# Mutations at the interface of a nanobody with a DUF1488 protein

The target was a DUF1488 domain-containing protein from Burkholderiales.

Target sequence: MSEQPLSGTAPVDPPFFHEASGTVRFWVLIDGQPMGASISRDILRYRFRPGAQGDDPMEIYAQYADQLEAAVRRRVAQGSIEPVMLREFDLPRG

Starting nanobody sequence, numbered sequentially along the chain: QLQLQESGPGLVKPSETLSLTCTVSGGSVSDPFYYWGWIRQPPGKGLEWIGHINYRGITYYNPSLENRVTISVDTSKNQFSLKLSSVTAADTAVYYCARFDVPFFPGEIDELDYRGQGTLVTVSS

Computed backbone of the complex, before any changes:
């Protein structure tokens, strides 16, 4: 309890872009357990970079990671099971 | 760099249990985005899905085999296994372990993205 295990107990795998599915895959620590989640490049582009040329889904993910984690936490609270595949309406409007 | 390697006896007597292990390297059976499973190809026939399991122990089995099949996962060894009981000559096949990506529909072989080299198991007296 006295040590900072949250940073030391985070998922071992960093977030990454999975080319075959076209999604960013990432982990959210919930009740001490890493929960796998994903979001498509298309959703990231549509919601966060409308009209922009060029998109690096990992760059978009990194910029909005807190919002994405919050969406995963809401989905888990609603009973979604792993992996949590985020949908457009899981994200807050503007 | 992901590799799946089957191991187990290549000859099994009728009525006994076929038992295979798949060792995973270059990846983790605890990855929540995948199921780990088995397919087979009898001589001269197409591929048949046997079943798969995730790291939490959730299993799906081919209904035609489910009374005889058990798939297990051992995350500490990065392995998963197949047991098929009461085998007959009809169970002679090349057996492959495989990784199945999500999203998937149970029983769709097209959802696998990696498989091992395969191991021939012959059921013979």
């Amino acid at each position: 309890m006295s040590e900072q295990p949250l940073s030391g107990t985070a998922p071992v795998d960093p977030p990454f872009f999975h080319e075959a599915s076209g999604t960013v895959r990432f982990w959210v620590l919930i009740d001490g357990q890493p929960m796998g989640a994903s979001i498509s490049r298309d959703i990231l582009r549509y919601r966060f970079r409308p009209g922009a040329q060029g998109d690096d889904p990992m760059e978009i993910y990194a910029q909005y990671a807190d919002q994405l984690e919050a969406a995963v936490r809401r989905r888990v609270a609603q009973g979604s099971i792993e992996p949590v595949m985020l949908r457009e309406f899981d994200l807050p409007r503007g | 760099q992901l590799q799946l390697q089957e191991s187990g006896p290549g000859l099994v007597k009728p009525s006994e249990t076929l038992s295979l292990t798949c060792t995973v390297s270059g990846g983790s059976v605890s990855d929540p985005f995948y199921y780990w499973g088995w397919i087979r190809q009898p001589p001269g026939k197409g591929l048949e899905w046997i079943g798969h399991i995730n790291y939490r122990g959730i299993t799906y089995y081919n209904p035609s085999l489910e009374n005889r099949v058990t798939i297990s996962v051992d995350t500490s060894k990065n392995q998963f296994s197949l047991k098929l009981s009461s085998v007959t000559a009809a169970d002679t096949a090349v057996y492959y372990c495989a990784r199945f990506d999500v999203p998937f529909f149970p029983g769709e072989i097209d959802e696998l993205d990696y498989r091992g080299q395969g191991t021939l198991v012959t059921v013979s007296s």

Nothing was measured experimentally, and all structures and effects on binding were predicted by computation.

## Positions across the three CDR loops

The first candidate changed binder aspartate 31 to leucine in CDR1 and tyrosine 55 to glutamate in CDR2. It scored below the starting design, which remained the incumbent. Neither sequence could be placed reliably on the target, so no contacts explained the result, and the effects of removing one negative charge and adding another could not be separated.

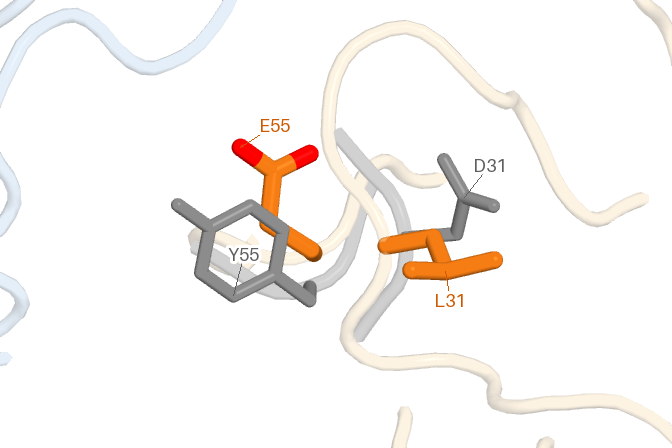
Aspartate 31 to leucine and tyrosine 55 to glutamate, with the old binder laid onto the new pose, old side chains in gray and new ones in orange, and no target residue (blue in the close-ups) near enough to draw. Only one of the repeated predictions is pictured each time, with dashes for its possible hydrogen bonds; the text counts only contacts that most of the models share.

Candidate 2 changed phenylalanine 33 to leucine in CDR1, and predicted affinity fell. The side chain stayed hydrophobic but lost its flat aromatic ring. The binding geometry was uncertain both before and after, so the loss could not be traced to a contact.

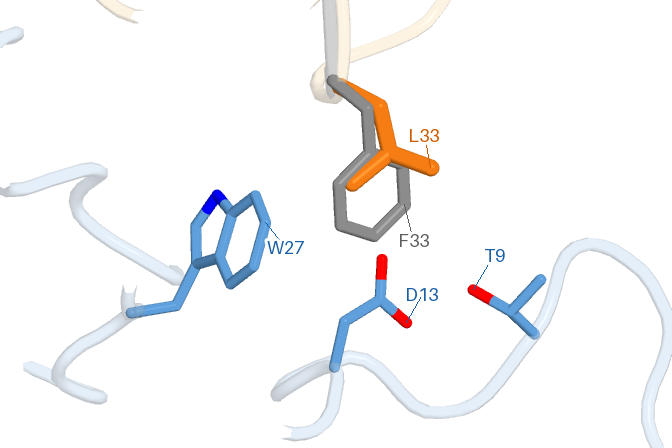
Phenylalanine 33 to leucine near target Thr9, Asp13 and Trp27, with the old binder laid onto the new pose.

Proline 32 to asparagine in CDR1 and aspartate 101 to isoleucine in CDR3 made up candidate 3, which was inferior by the score. One mutation exchanged a rigid residue for a flexible polar one, and the other exchanged a charge for a branched hydrocarbon. No dependable complex showed which mattered.

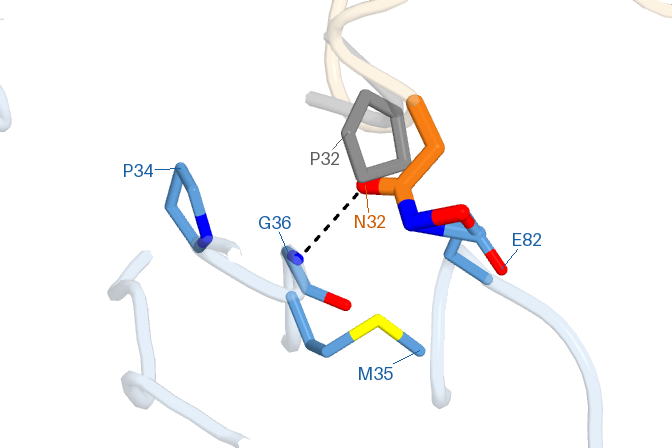
Proline 32 to asparagine near target Pro34, Met35, Gly36 and Glu82, with the old binder laid onto the new pose.

Candidate 4 carried two CDR3 mutations, aspartate 101 to proline and leucine 112 to phenylalanine. The modelled interaction got weaker. Proline restricts the backbone and phenylalanine adds bulk, so either might have disturbed the loop, but the placement was too uncertain to tell.

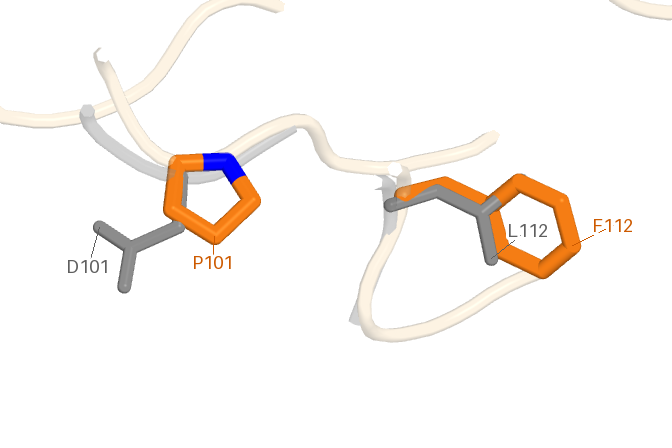
Aspartate 101 to proline and leucine 112 to phenylalanine, with the old binder laid onto the new pose and no target residue close enough to draw.

In candidate 5, binder phenylalanine 33 to tyrosine was paired with tyrosine 55 to leucine, and the result scored below the incumbent. CDR1 gained a hydroxyl while CDR2 lost an aromatic ring and its hydroxyl. The interface remained unresolved, and neither mutation could be singled out.

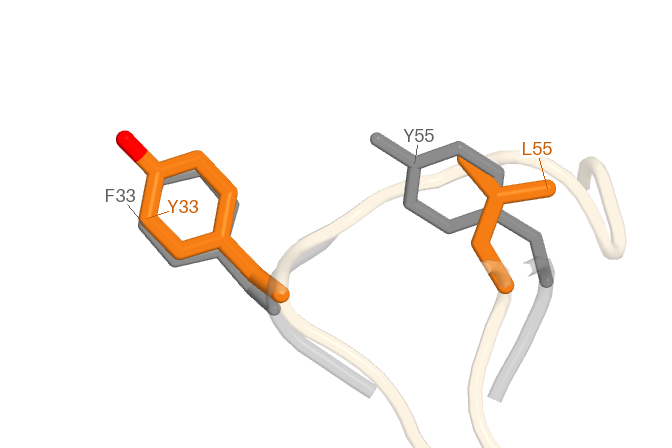
Phenylalanine 33 to tyrosine and tyrosine 55 to leucine, with the old binder laid onto the new pose and no target residue within drawing range.

Candidate 6 changed only aspartate 101 to tyrosine in CDR3, and predicted affinity fell. Although there were no trustworthy contacts to compare, all three candidates lacking binder Asp101 had fared worse, which suggested that a small acidic residue suited the position.

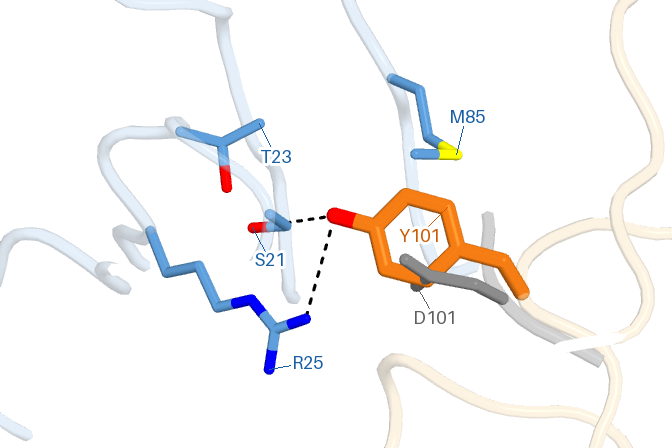
Aspartate 101 to tyrosine near target Ser21, Thr23, Arg25 and Met85, with the old binder laid onto the new pose.

## Position 33 in CDR1 and position 54 in CDR2

With binder phenylalanine 33 to tryptophan, candidate 7 was inferior to the starting design by the score. Its orientation on the target was also uncertain. Tryptophan is aromatic but larger, so aromatic character alone did not appear to be enough here.

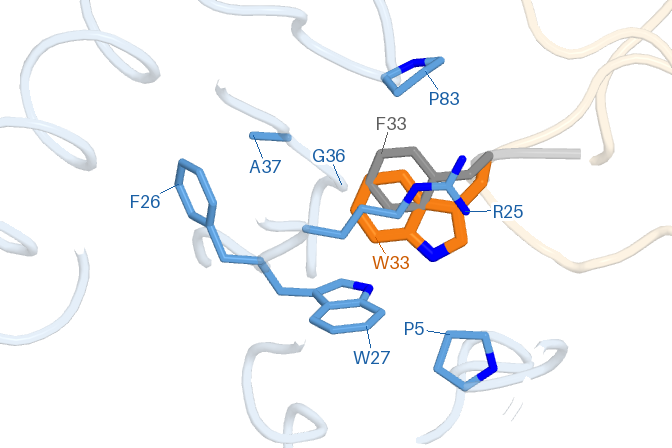
Phenylalanine 33 to tryptophan among target residues including Arg25, Trp27, Gly36, Ala37 and Pro83.

Candidate 8 changed binder phenylalanine 33 to glycine, and the modelled interaction got weaker. Glycine removed the side chain and loosened the backbone. No reliable contacts distinguished these effects, but both smaller and larger residues had now scored below phenylalanine.

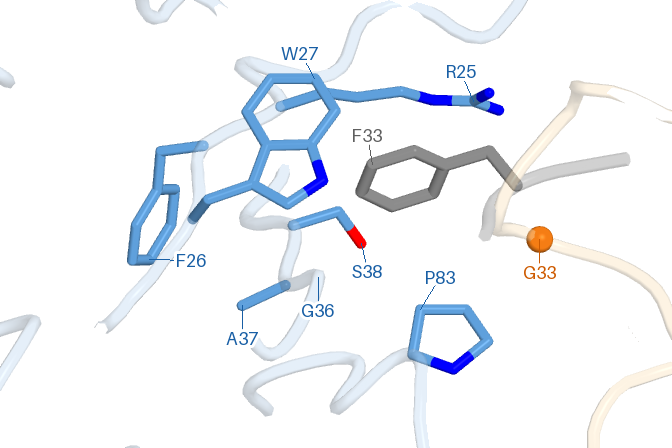
Phenylalanine 33 to glycine among target residues including Arg25, Trp27, Gly36, Ala37 and Pro83.

Candidate 9 changed asparagine 54 to tyrosine in CDR2. Predicted affinity rose, and it became the incumbent. Where the starting design had no well-defined placement, binder Tyr54 now lay against Glu82 and Pro83 in a target loop and formed a hydrogen bond to the Glu82 backbone. Tyrosine reaches farther than asparagine and offers both a ring that can rest on proline and a hydroxyl for hydrogen bonding, a combination that plausibly anchored the nanobody.

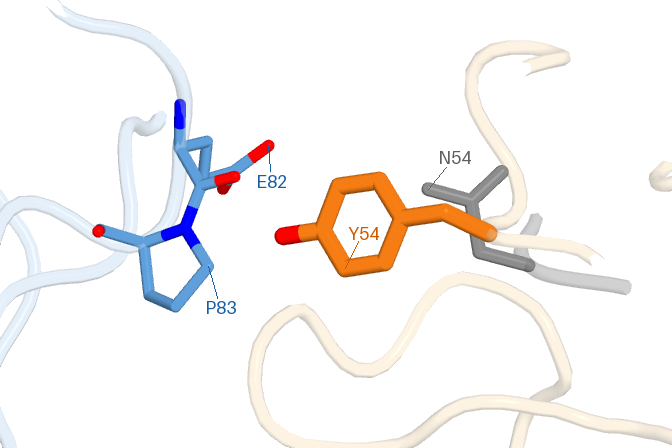
Asparagine 54 to tyrosine beside target Glu82 and Pro83.

## Aromatic side chains facing the target

Built on the Tyr54 incumbent, candidate 10 combined phenylalanine 33 to glycine in CDR1 with phenylalanine 104 to tyrosine in CDR3. It scored far below its parent. Binder Phe33 had nestled against Arg25, Trp27, Gly36 and Ala37 on the target's strands and against Pro83 in the loop, while binder Phe104 had rested on target Met85. The mutant could no longer be placed with confidence. Loss of the Phe33 ring was a likely contributor, given the earlier result for glycine alone, but a cost at position 104 could not be excluded.

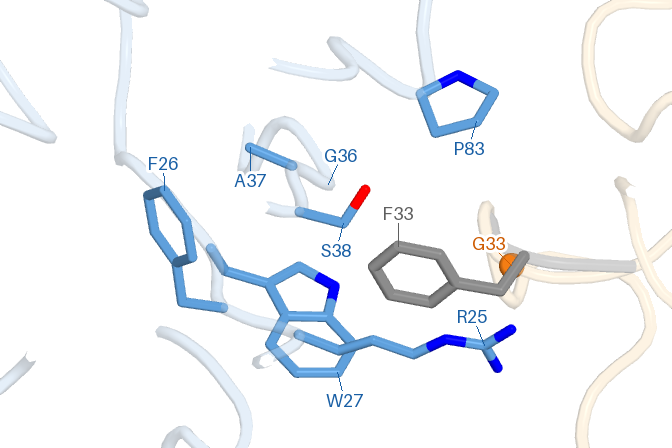
Phenylalanine 33 to glycine near target Arg25, Trp27, Gly36, Ala37 and Pro83, with the variant laid onto the earlier pose.

Candidate 11 changed tyrosine 55 to histidine in CDR2, and predicted affinity fell. In the incumbent, binder Tyr55 both lay against target Glu82 and formed a hydrogen bond with it. With histidine, the binding geometry became uncertain. Histidine can also donate a hydrogen bond, but its shorter side chain may not have reached the same partner.

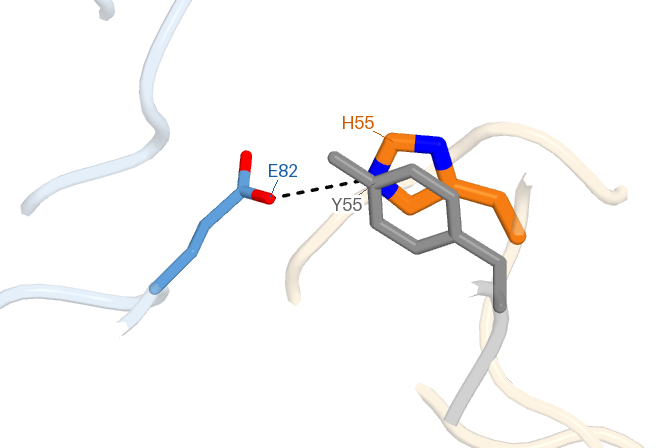
Tyrosine 55 to histidine beside target Glu82.

Binder tyrosine 55 to phenylalanine, in candidate 12, also made the modelled interaction weaker. This mutation kept the ring and removed only the hydroxyl, yet a reliable placement was lost. The hydrogen bond to target Glu82 therefore seemed to matter beyond the contact made by the ring.

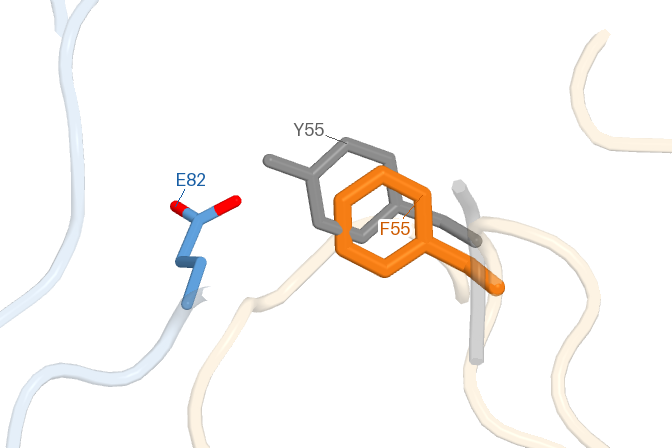
Tyrosine 55 to phenylalanine beside target Glu82.

Candidate 13 paired binder phenylalanine 33 to arginine with phenylalanine 104 to threonine and was far inferior by the score. The rings that had covered the target's strands and Met85 were both gone, and no dependable complex remained. Arginine could have brought a positive charge close to target Arg25, and threonine offered less hydrophobic surface, but their separate costs were unknown.

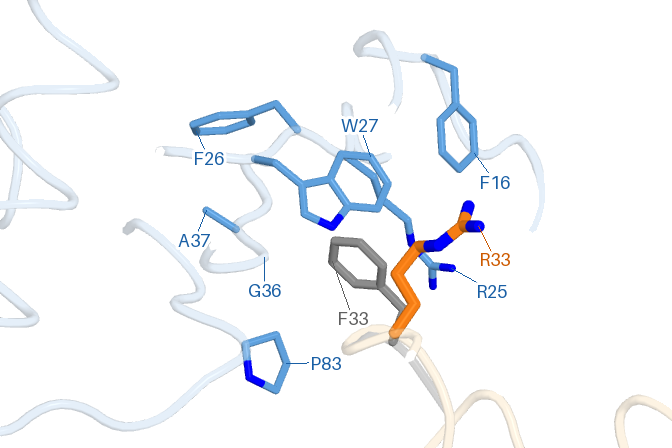
Phenylalanine 33 to arginine near target Phe16, Arg25, Trp27, Gly36 and Pro83, with the variant laid onto the earlier pose.

## CDR3 and the neighbouring loops

Candidate 14 reverted tyrosine 54 to asparagine in CDR2 and changed proline 103 to glutamate in CDR3. It scored above the incumbent and replaced it. Binder Asn54 made no persistent contact, giving up the hold of Tyr54 on target Glu82 and Pro83. Binder Pro103 had only grazed target Met85, whereas Glu103 lay against Ser21 in a target helix.

The nanobody also shifted, and its Asp101 gained a salt bridge with target Arg25. Binder Pro32 drew away from target Trp27 and Gly36, and binder Tyr55 lost its close fit against Glu82. Because Glu103 was now the only difference from the starting sequence, it accounted for the gain over that design. Removing proline may have freed CDR3 to form the salt bridge, although the glutamate side chain may also have helped directly.

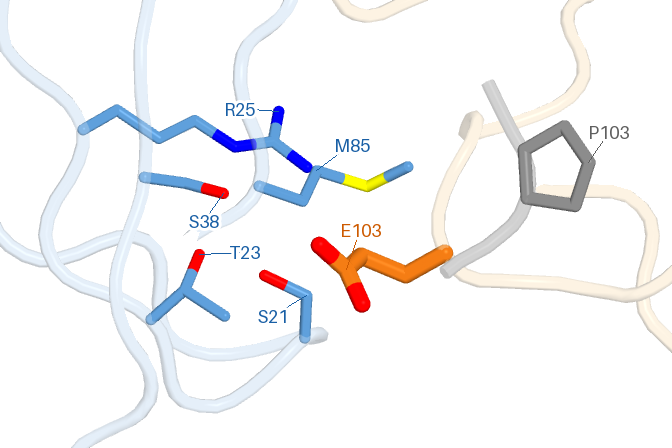
Proline 103 to glutamate near target Ser21, Thr23, Arg25, Ser38 and Met85.

Candidate 15 kept binder Glu103 and again changed asparagine 54 to tyrosine. The modelled interaction got much stronger, making this the incumbent. In place of the unengaged asparagine, Tyr54 formed a hydrogen bond with target Glu82 and rested against Glu82 and Pro83. Binder Pro32 returned to target Trp27 and Gly36, and binder Tyr55 settled back against Glu82. Tyr54 thus appeared to seat both CDR1 and CDR2 while leaving the new CDR3 contacts intact, which implied that the previous candidate had advanced despite losing it.

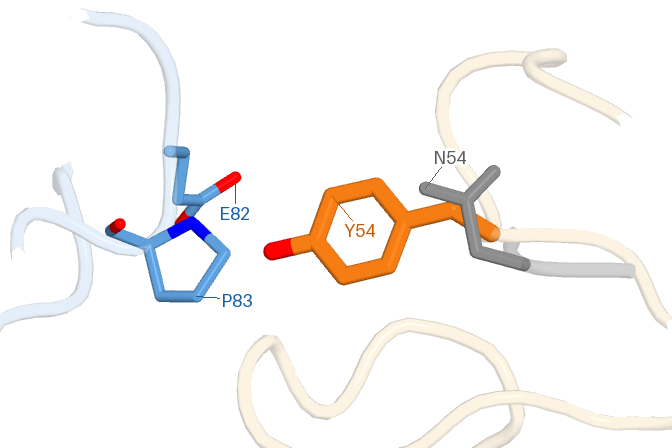
Asparagine 54 to tyrosine, shown with target Glu82 and Pro83.

Candidate 16 changed phenylalanine 33 to proline in CDR1. Predicted affinity fell sharply, and the mutation was not kept. The contacts of binder Phe33 with target Arg25, Trp27, Gly36, Ala37 and Pro83 gave way to an uncertain placement. Proline was probably too compact to cover that surface, and next to binder Pro32 it may also have distorted the loop.

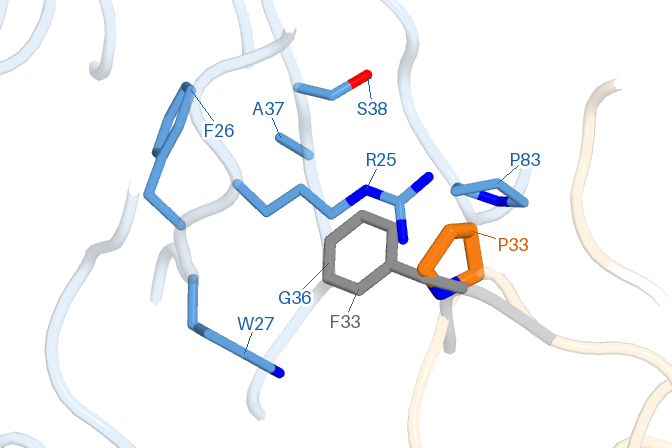
Phenylalanine 33 to proline near target Arg25, Trp27, Gly36, Ala37 and Pro83, with the variant laid onto the earlier pose.

## The interface as a whole

The best design was candidate 15, which carried asparagine 54 to tyrosine and proline 103 to glutamate. It scored far above the starting nanobody, and its interface was predicted with confidence.

Final sequence: QLQLQESGPGLVKPSETLSLTCTVSGGSVSDPFYYWGWIRQPPGKGLEWIGHIYYRGITYYNPSLENRVTISVDTSKNQFSLKLSSVTAADTAVYYCARFDVEFFPGEIDELDYRGQGTLVTVSS

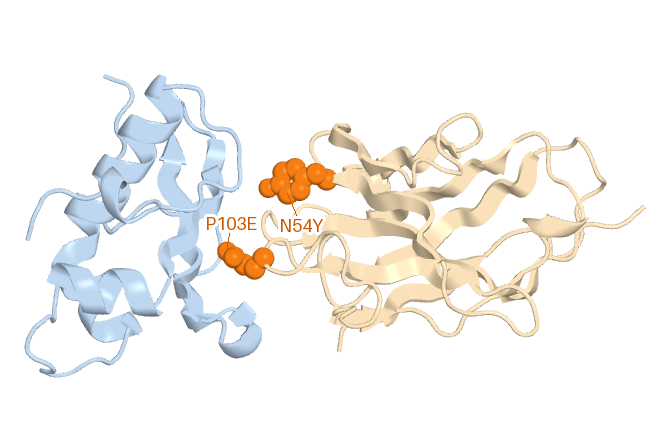
The whole final complex, with the target in pale blue, the binder in pale orange and the side chains that differ from the start, Tyr54 and Glu103, as orange spheres.

The predictions favored a binder that engaged three parts of the target together. On the strands, they favored phenylalanine at binder position 33, whose ring spanned target Arg25, Trp27, Gly36 and Ala37 and reached Pro83. Beside it, binder Pro32 touched target Trp27, Gly36 and Glu82.

At the target loop, they favored aromatic residues bearing a hydroxyl at binder positions 54 and 55. Both tyrosines lay against target Glu82 and formed hydrogen bonds with it. Binder Arg56 added a salt bridge to the same glutamate, and the hydrophobic Val102 met target Pro83 and Met85, although neither of these two binder positions was varied.

Toward target Arg25 and the helix, they favored an acidic Asp101 in the binder to pair with the arginine, and glutamate over proline at binder position 103, next to target Ser21.

The predictions argued most consistently against replacing binder Phe33: leucine, tryptophan, glycine and proline each scored lower alone, as did tyrosine and arginine alongside other mutations. They also disfavored asparagine at binder position 54, histidine or phenylalanine at 55, and giving up the small acidic side chain at 101.